# Mutating a nanobody against a rhodanese domain-containing protein

The target is a rhodanese domain-containing protein from Acidobacteriota.

Target sequence: MSLIKSSTMCALLWITMVMTARSVLSQATSEAPKPPEFERITAEELKAKIARNEPVTILDVRSGDVYSRSDSKIRGAMFVRYRRLESRLAVPPLKDLPRSAEVVTYCSCPDEATSGRAAQVLLAAGFKRVRALKGGWLAWLDAGGQVEFKPRGQD

Starting nanobody, numbered sequentially along the chain: QVKLEESGGGLVQAGGSLRLSCAASGRTSSIILMGWFRQTPGKERELVAAINVGDGSPHYADSVKGRFTISRDNAKSTVYLQMNSLKPEDTAVYYCAALTRYSTRRYWGPGTQVTVSS

Folding the sequences together gives this model.
Amino acid sequence: MSLIKSSTMCALLWITMVMTARSVLSQATSEAPKPPEFERITAEELKAKIARNEPVTILDVRSGDVYSRSDSKIRGAMFVRYRRLESRLAVPPLKDLPRSAEVVTYCSCPDEATSGRAAQVLLAAGFKRVRALKGGWLAWLDAGGQVEFKPRGQD
Amino acid sequence: QVKLEESGGGLVQAGGSLRLSCAASGRTSSIILMGWFRQTPGKERELVAAINVGDGSPHYADSVKGRFTISRDNAKSTVYLQMNSLKPEDTAVYYCAALTRYSTRRYWGPGTQVTVSS
């Protein structure tokens, strides 16, 4: 008696949930999802965070040609080619980076085009605190931000 | 363009000290990073130490931390490498390097020999 009543209530709830899920899923598949919006960080703010020893992961997403032609990077930055970013998220060290970690992307682009796309890839992968460096590499230099020589073998 | 010139290399006994200087000339106001590399025959140049021109913050290779100190005289566009507690494995040609705001490649000095005898 109670098993039959319980099964009948579950079946009705299932039918209702399936009908609403199908409707929501149908609308989602009929329209392409918008890429996540990304925010920018200024060179001055990033400098201040580094000066306070706040943990921040800096991703250098300059193109392979631009990166290989440059002898320097933002101090502590990790090079990740934009074309390889999604696949690099599946392997260490980026796989192991907590999705709550603060991440800043930068490129040489004057309008943050490549670093903005990299930020969107990271946001879509579940990173919660991602910003593109406003004005990129040149803005960092103009602000007097810390740089380093690129390590050997990371061309 | 920037020109770099090292001085202060020489022969020193193990445990001794040596101070290298690198004077920059030319368009030195555009320099953002200066540093020291070293090279032994048959090996690639390796970073020893670097200093950011803006805030003077240093960086050291692990092999020299605690023994070497990089510093800069902002007024003279000169960097120094104080090398203490020298070991025979510190024997190398030491090269000054500089990066400018507008160049993608670093400038190099001609190098100065440091020889640490046991």

Nothing here was measured: all structures and outcomes are computed predictions.

## Leu33Arg and Ser57Asn

In the binder's CDR1 loop, Leu33 rests against the target's Val147, Glu148 and Phe149. Ser57, in CDR2, hydrogen-bonds to target Arg75 and Gln146. Does swapping in arginine and asparagine make this binder stickier?

Prediction: No, much less sticky.

The mutant has no reliable pose to inspect. A charge may be unwelcome beside valine and phenylalanine, though either mutation could be responsible. The starting design remains the parent sequence, on which the next mutant is built.

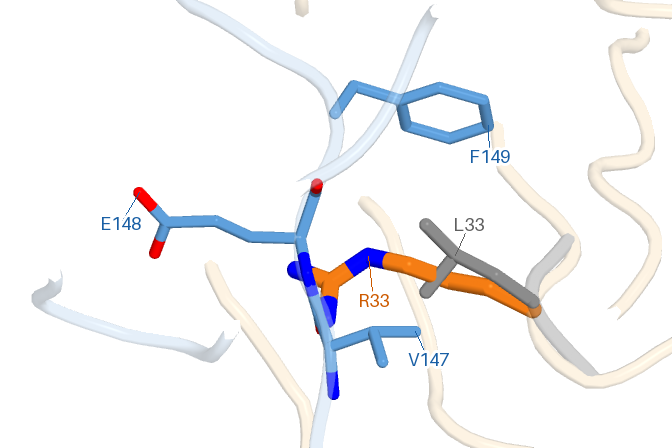
Leu33Arg overlaid on the parent pose, with the old side chain gray, the new one orange and target Val147, Glu148 and Phe149 blue. Dashes in these pictures mark polar contacts in a single prediction; the text follows the consensus of the predictions, so the two can differ.

## Leu33Asp and Pro58Trp

The same leucine becomes aspartate, while tryptophan replaces CDR2's Pro58, whose backbone hydrogen-bonds to target Arg75. What's the call: keep, cut or indifferent?

Prediction: Cut; binding worsens sharply.

The binder's placement is uncertain. Aspartate would take away a hydrophobic contact and put a negative charge near target Glu148, and the bulky tryptophan may add trouble of its own.

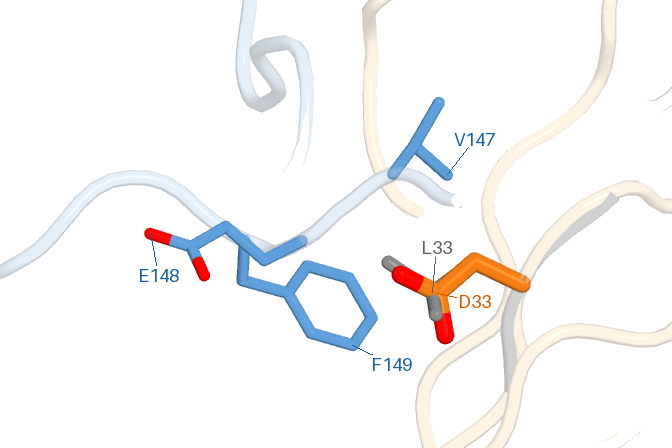
Leu33Asp overlaid on the parent pose, beside target Val147, Glu148 and Phe149.

## Pro58Leu and Arg105Ala

Binder Pro58 now becomes leucine, and alanine replaces Arg105 in CDR3. On the target, that arginine forms a salt bridge with Asp71, lies against Arg69 and hydrogen-bonds to the Ser68 backbone. True or false: this pair strengthens binding.

Prediction: False; binding gets far weaker.

No trustworthy complex emerges. Alanine has neither arginine's reach nor its charge, which is a plausible cause, but Pro58Leu could also contribute.

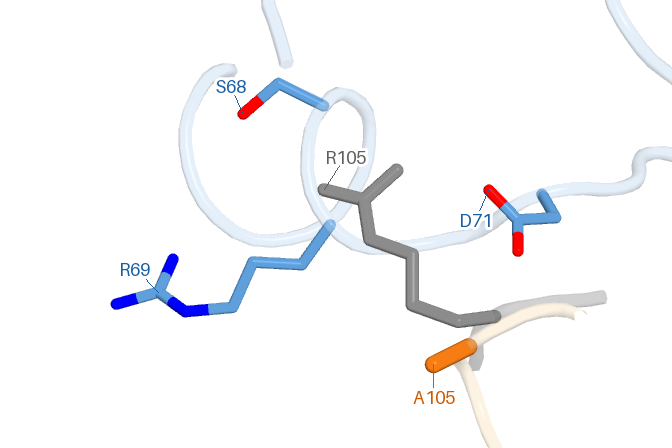
Arg105Ala with target Ser68, Arg69 and Asp71.

## Pro58Ser and Thr104Asn

Serine takes binder position 58, and asparagine replaces CDR3's Thr104, which hydrogen-bonds to the target backbone at Arg69 and Asp71. Does this favor or disfavor binding?

Prediction: It disfavors binding.

The pose is too uncertain for contacts to explain the loss. Proline may help hold CDR2 in shape, since all three replacements fare poorly, although each comes with a second mutation.

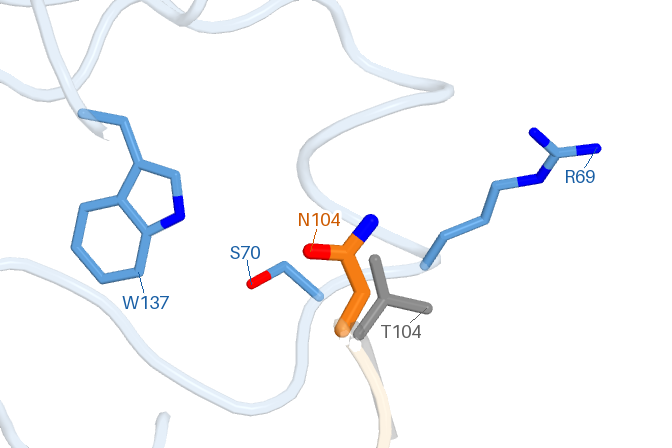
Thr104Asn with target Arg69, Ser70 and Trp137.

## Thr104Pro and Arg106Ala

Binder Thr104 becomes proline, and its CDR3 neighbor Arg106 becomes alanine. That arginine touches target Phe149 and holds target Asp71 through packing, hydrogen bonds and a salt bridge. Do these mutations render the binder less effective?

Prediction: No, far more effective.

Pro104 sits against target Ser70 and retains the backbone-to-backbone bond with Asp71. Ala106 gives up the salt bridge but still touches Asp71 and bonds to it through its own backbone. Proline may stiffen the loop in a shape suited to these bonds, though the credit cannot be divided between the mutations. This mutant becomes the parent sequence.

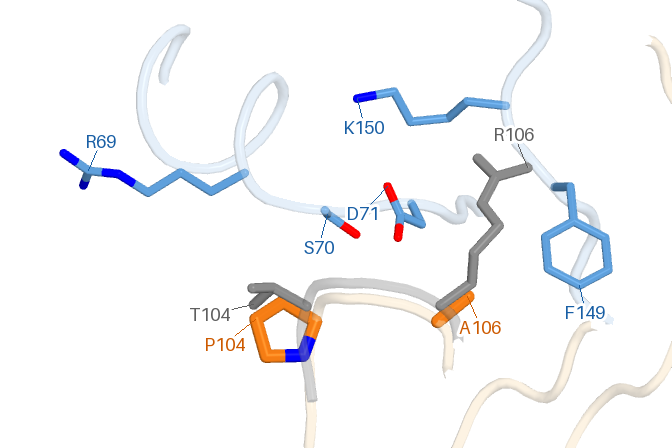
Thr104Pro and Arg106Ala with target Arg69, Ser70, Asp71 and Phe149.

## Ser57Asn and Arg105Gly

Asparagine replaces binder Ser57, which bonds to target Arg75 and Gln146. Glycine replaces Arg105, which now bonds to the target backbone at both Ser68 and Arg69 while pairing with Asp71. Is this an upgrade?

Prediction: No, a large downgrade.

Asn57 keeps the Arg75 bond but merely rests against Gln146, and Gly105 hardly reaches Arg69 or Asp71. Losing the arginine's network is probably costly, and glycine may also loosen the loop.

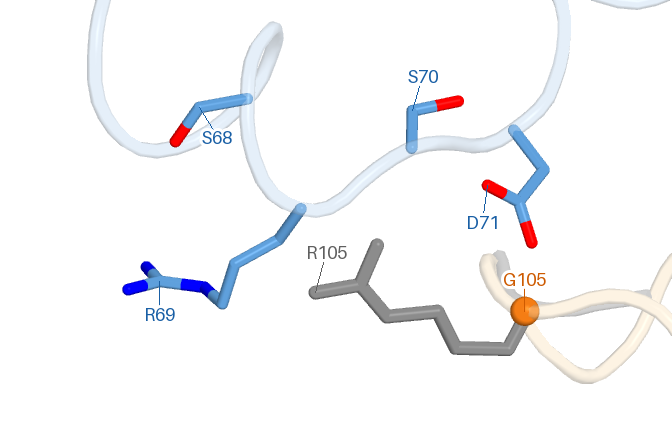
Arg105Gly with target Ser68, Arg69, Ser70 and Asp71.

## Leu99Val and Arg101Ile

In CDR3, Leu99 touches target Ser72, while Arg101 lies against target Leu141 and forms a salt bridge with Asp142. Do valine and isoleucine in their places make the binder stickier?

Prediction: No, much less sticky.

The mutant cannot be placed with confidence. Valine may be too short to fill the leucine's space, and isoleucine cannot supply the arginine's length or charge.

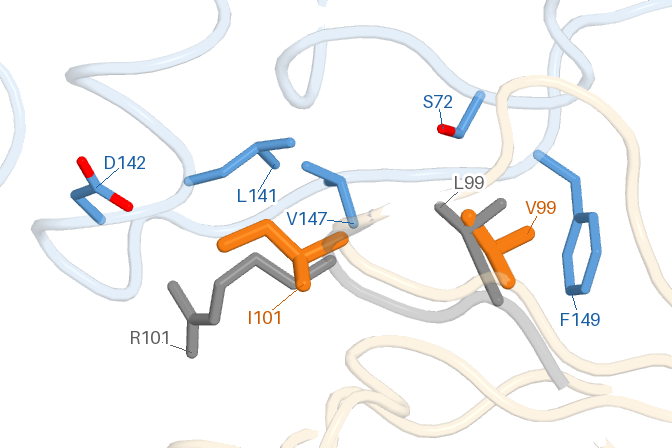
Leu99Val and Arg101Ile with target Ser72, Leu141, Asp142 and Phe149.

## Ser57Lys and Pro104Leu

Lysine replaces binder Ser57, the partner of target Arg75 and Gln146, and leucine replaces the Pro104 that sits on target Ser70. Keep, cut or indifferent?

Prediction: Cut; binding worsens.

Lys57 touches Gln146 but makes neither of serine's hydrogen bonds. Leu104 contacts target Arg69 and Ser70 and keeps the Asp71 backbone bond, yet binder Arg105 loses its bond to Ser68. The loop may be less well organized without proline, and lysine's charge may sit poorly near Arg75.

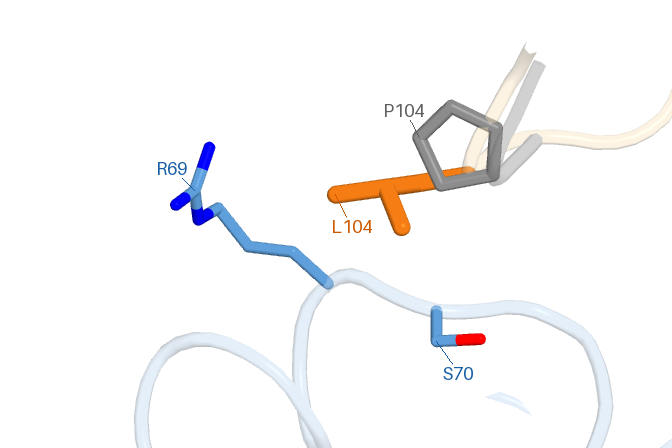
Pro104Leu with target Arg69 and Ser70.

## Gly35Met and Ala50Ile

Two small binder residues grow here. Gly35 in CDR1 only grazes target Phe149, while Ala50 in CDR2 sits against it. True or false: methionine and isoleucine strengthen binding.

Prediction: False; binding gets much weaker.

There is no dependable pose, but crowding is a reasonable guess. The small residues probably leave room for the phenylalanine ring, and even hydrophobic replacements could shut it out.

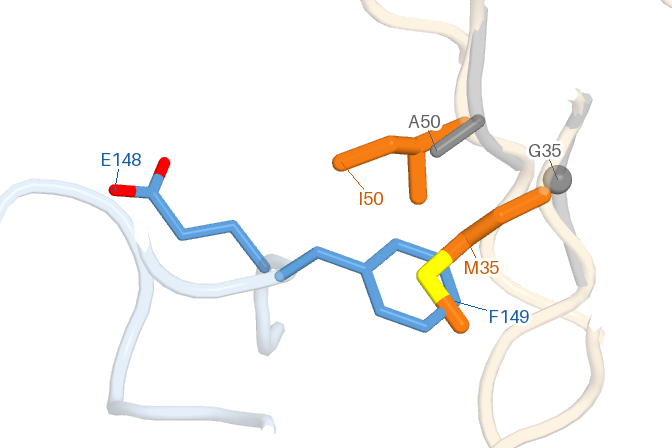
Gly35Met and Ala50Ile overlaid on the parent pose, beside target Glu148 and Phe149.

## Leu33Arg and Asn52Asp

Arginine replaces binder Leu33 on the target's Val147–Phe149 strand. Aspartate replaces CDR2's Asn52, which touches target Gln146 and hydrogen-bonds to the Val147 backbone. Does the pair favor or disfavor binding?

Prediction: It disfavors binding.

Arg33 loses Val147 and lies near target Arg75, where like charges probably repel. Asp52 bonds to Gln146 instead of the strand's backbone. CDR3 gains contacts with target Ser72, Trp137 and Val147, but these apparently do not offset the losses, which include binder Arg101's salt bridge and Arg105's bond to target Ser68.

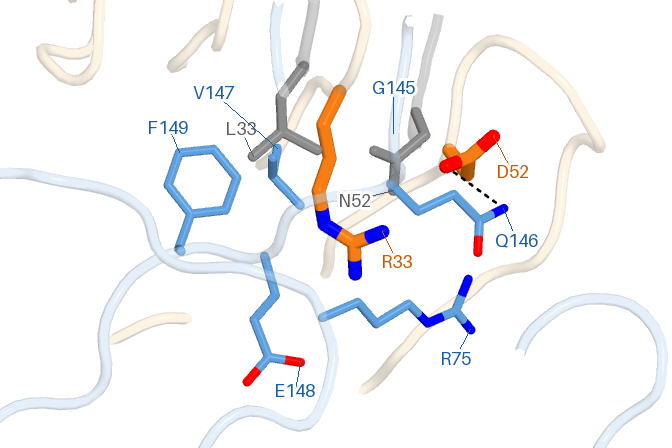
Leu33Arg and Asn52Asp with target Arg75, Gln146, Val147, Glu148 and Phe149.

## Ile32Val and Asn52Gln

CDR1's Ile32, which touches target Leu141 and Val147, shrinks to valine. Binder Asn52, bonded to the Val147 backbone, lengthens to glutamine. Does this render the binder less effective?

Prediction: No, more effective.

Val32 only brushes its former partners, while Gln52 keeps both the backbone bond and the contact with target Gln146. Unlike aspartate, glutamine preserves an amide that can donate a hydrogen bond, but the contacts do not explain the gain. Both mutations join the parent sequence.

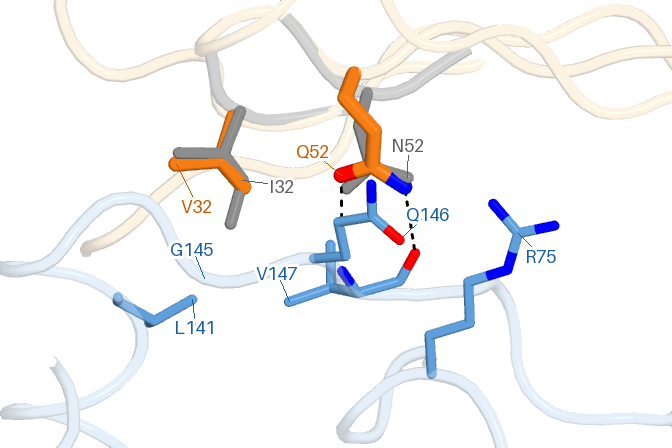
Ile32Val and Asn52Gln with target Leu141, Gln146 and Val147.

## Asp55Ser and Arg105Glu

Serine replaces CDR2's Asp55, which hydrogen-bonds to target Gln146. Glutamate reverses the charge of binder Arg105, the partner of target Ser68, Arg69 and Asp71. Is this an upgrade?

Prediction: No, a steep downgrade.

Ser55 still bonds to Gln146, although binder Ser57 no longer does. Glu105 leaves the arginine's partners and forms a salt bridge with target Arg152. Repulsion from Asp71 probably turns it away, and the new pairing seems a poor substitute.

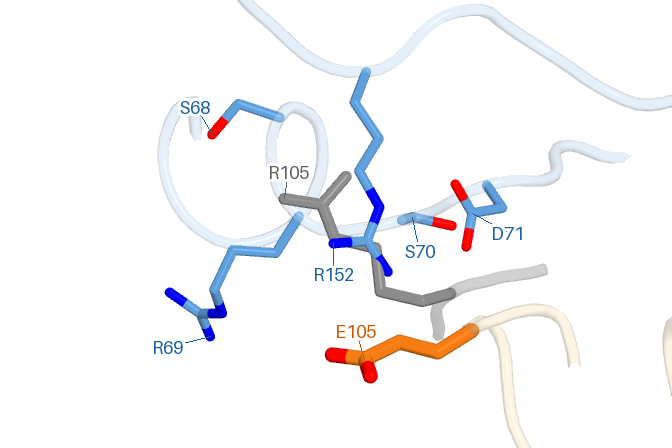
Arg105Glu with target Ser68, Arg69, Asp71 and Arg152.

## Leu33Ser and Ser57Phe

Binder Leu33, spanning target Val147 to Phe149, becomes serine. Binder Ser57, now hydrogen-bonded only to target Gln146, becomes phenylalanine. Does that make the binder stickier?

Prediction: No, far less sticky.

Ser33 just skims Phe149, and Phe57 trades the hydrogen bond for contact with target Arg75. Farther away, binder Arg101 lets go of target Leu141 and Asp142. Uncovering the strand may unsettle the wider interface, as might the bulky new ring.

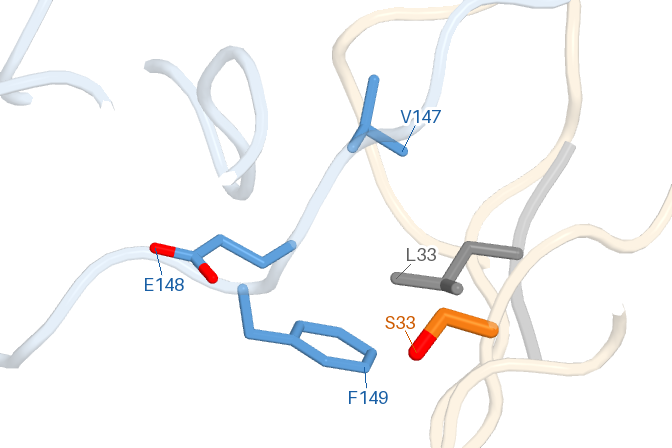
Leu33Ser with target Val147, Glu148 and Phe149.

## Gly54Ala and Leu99Ile

CDR2's Gly54, which has no consistent target contact, gains a methyl group. Binder Leu99, now against target Asp71, Ser72 and Phe149, becomes isoleucine. What's the call: keep, cut or indifferent?

Prediction: Keep; binding improves.

Ala54 lightly touches target Gly144, and Ile99 has the same partners as leucine, so the contacts reveal little. Both new residues restrict backbone motion more than the old ones, which may steady their loops. This mutant becomes the parent sequence.

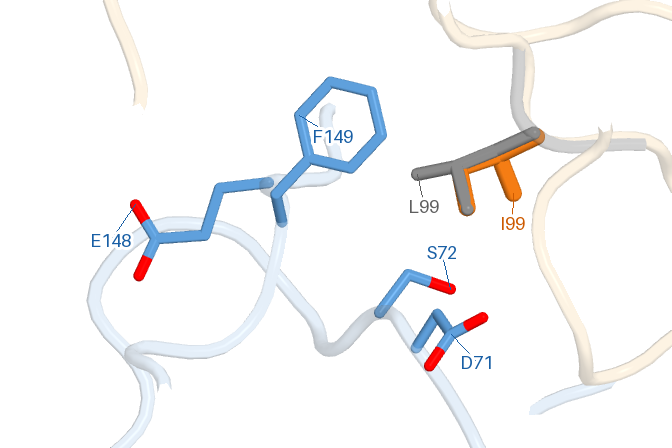
Leu99Ile with target Asp71, Ser72, Glu148 and Phe149.

## Leu33Ala and Ala54Leu

The binder gives up its leucine on the target's Val147–Phe149 strand and gains one at position 54, where alanine grazes target Gly144. True or false: this exchange strengthens binding.

Prediction: False; binding gets far weaker.

Leu54 settles against Gly144 and binder Val32 reaches target Leu141, but Ala33 retains only a faint contact with Val147, and binder Ile99 loses target Asp71. Added contact elsewhere apparently cannot replace coverage of the strand.

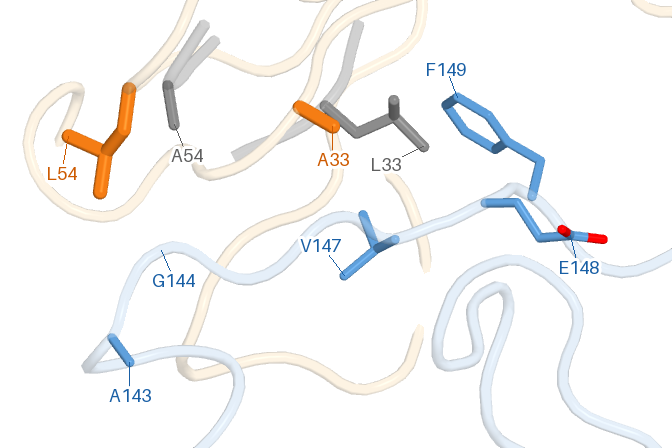
Leu33Ala and Ala54Leu with target Gly144, Val147, Glu148 and Phe149.

## Arg101His and Arg105Lys

Histidine replaces binder Arg101, which now just rests on target Leu141. Lysine replaces Arg105, still engaged with target Ser68, Arg69 and Asp71. Does this favor or disfavor binding?

Prediction: It strongly disfavors binding.

His101 keeps the Leu141 contact, but Lys105 loses the salt bridge and backbone bonds. Positive charge alone seems insufficient here, perhaps because arginine's broad guanidinium group can bridge several partners. A cost from histidine cannot be excluded.

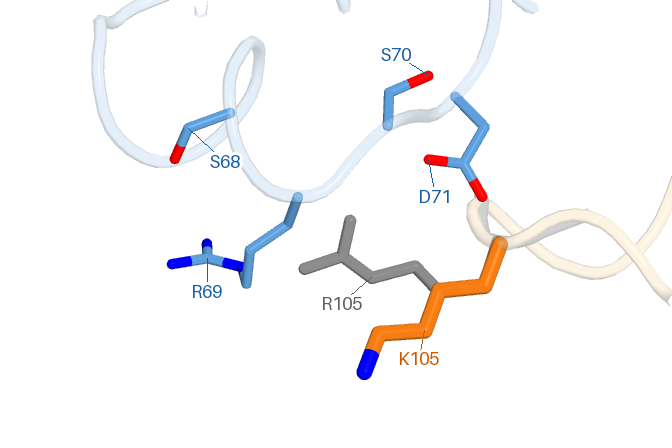
Arg105Lys with target Ser68, Arg69, Ser70 and Asp71.

## What this target wants from a binder

The best design carries Ile32Val, Asn52Gln, Gly54Ala, Leu99Ile, Thr104Pro and Arg106Ala. It is predicted to bind far better than the starting nanobody, with a confidently modelled interface.

Final sequence: QVKLEESGGGLVQAGGSLRLSCAASGRTSSIVLMGWFRQTPGKERELVAAIQVADGSPHYADSVKGRFTISRDNAKSTVYLQMNSLKPEDTAVYYCAAITRYSPRAYWGPGTQVTVSS

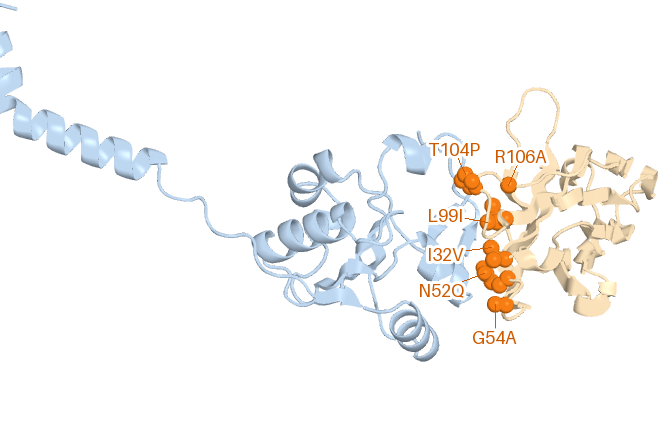
The final complex, with the target pale blue, the binder pale orange and the mutated side chains as orange spheres.

Because mutations come in pairs, preferences at single positions are inferences. Around target Phe149, the predictions favor a hydrophobic cradle made of binder Leu33, Phe37, Leu47, Ala50, Ala97 and Ile99, with positions 35 and 50 kept small.

Along target Ser68 to Asp71, they favor binder Arg105 flanked by Pro104 and Ala106, whose backbones bond to Asp71. At target Gln146 and Val147, they favor hydrogen-bonding partners in CDR2: Gln52, Asp55 and a compact Ser57.

The predictions argue against shrinking or charging Leu33, enlarging Ser57, crowding the cradle or replacing Arg105, even with lysine. More tentatively, they favor leaving binder Pro58 and Arg101 alone.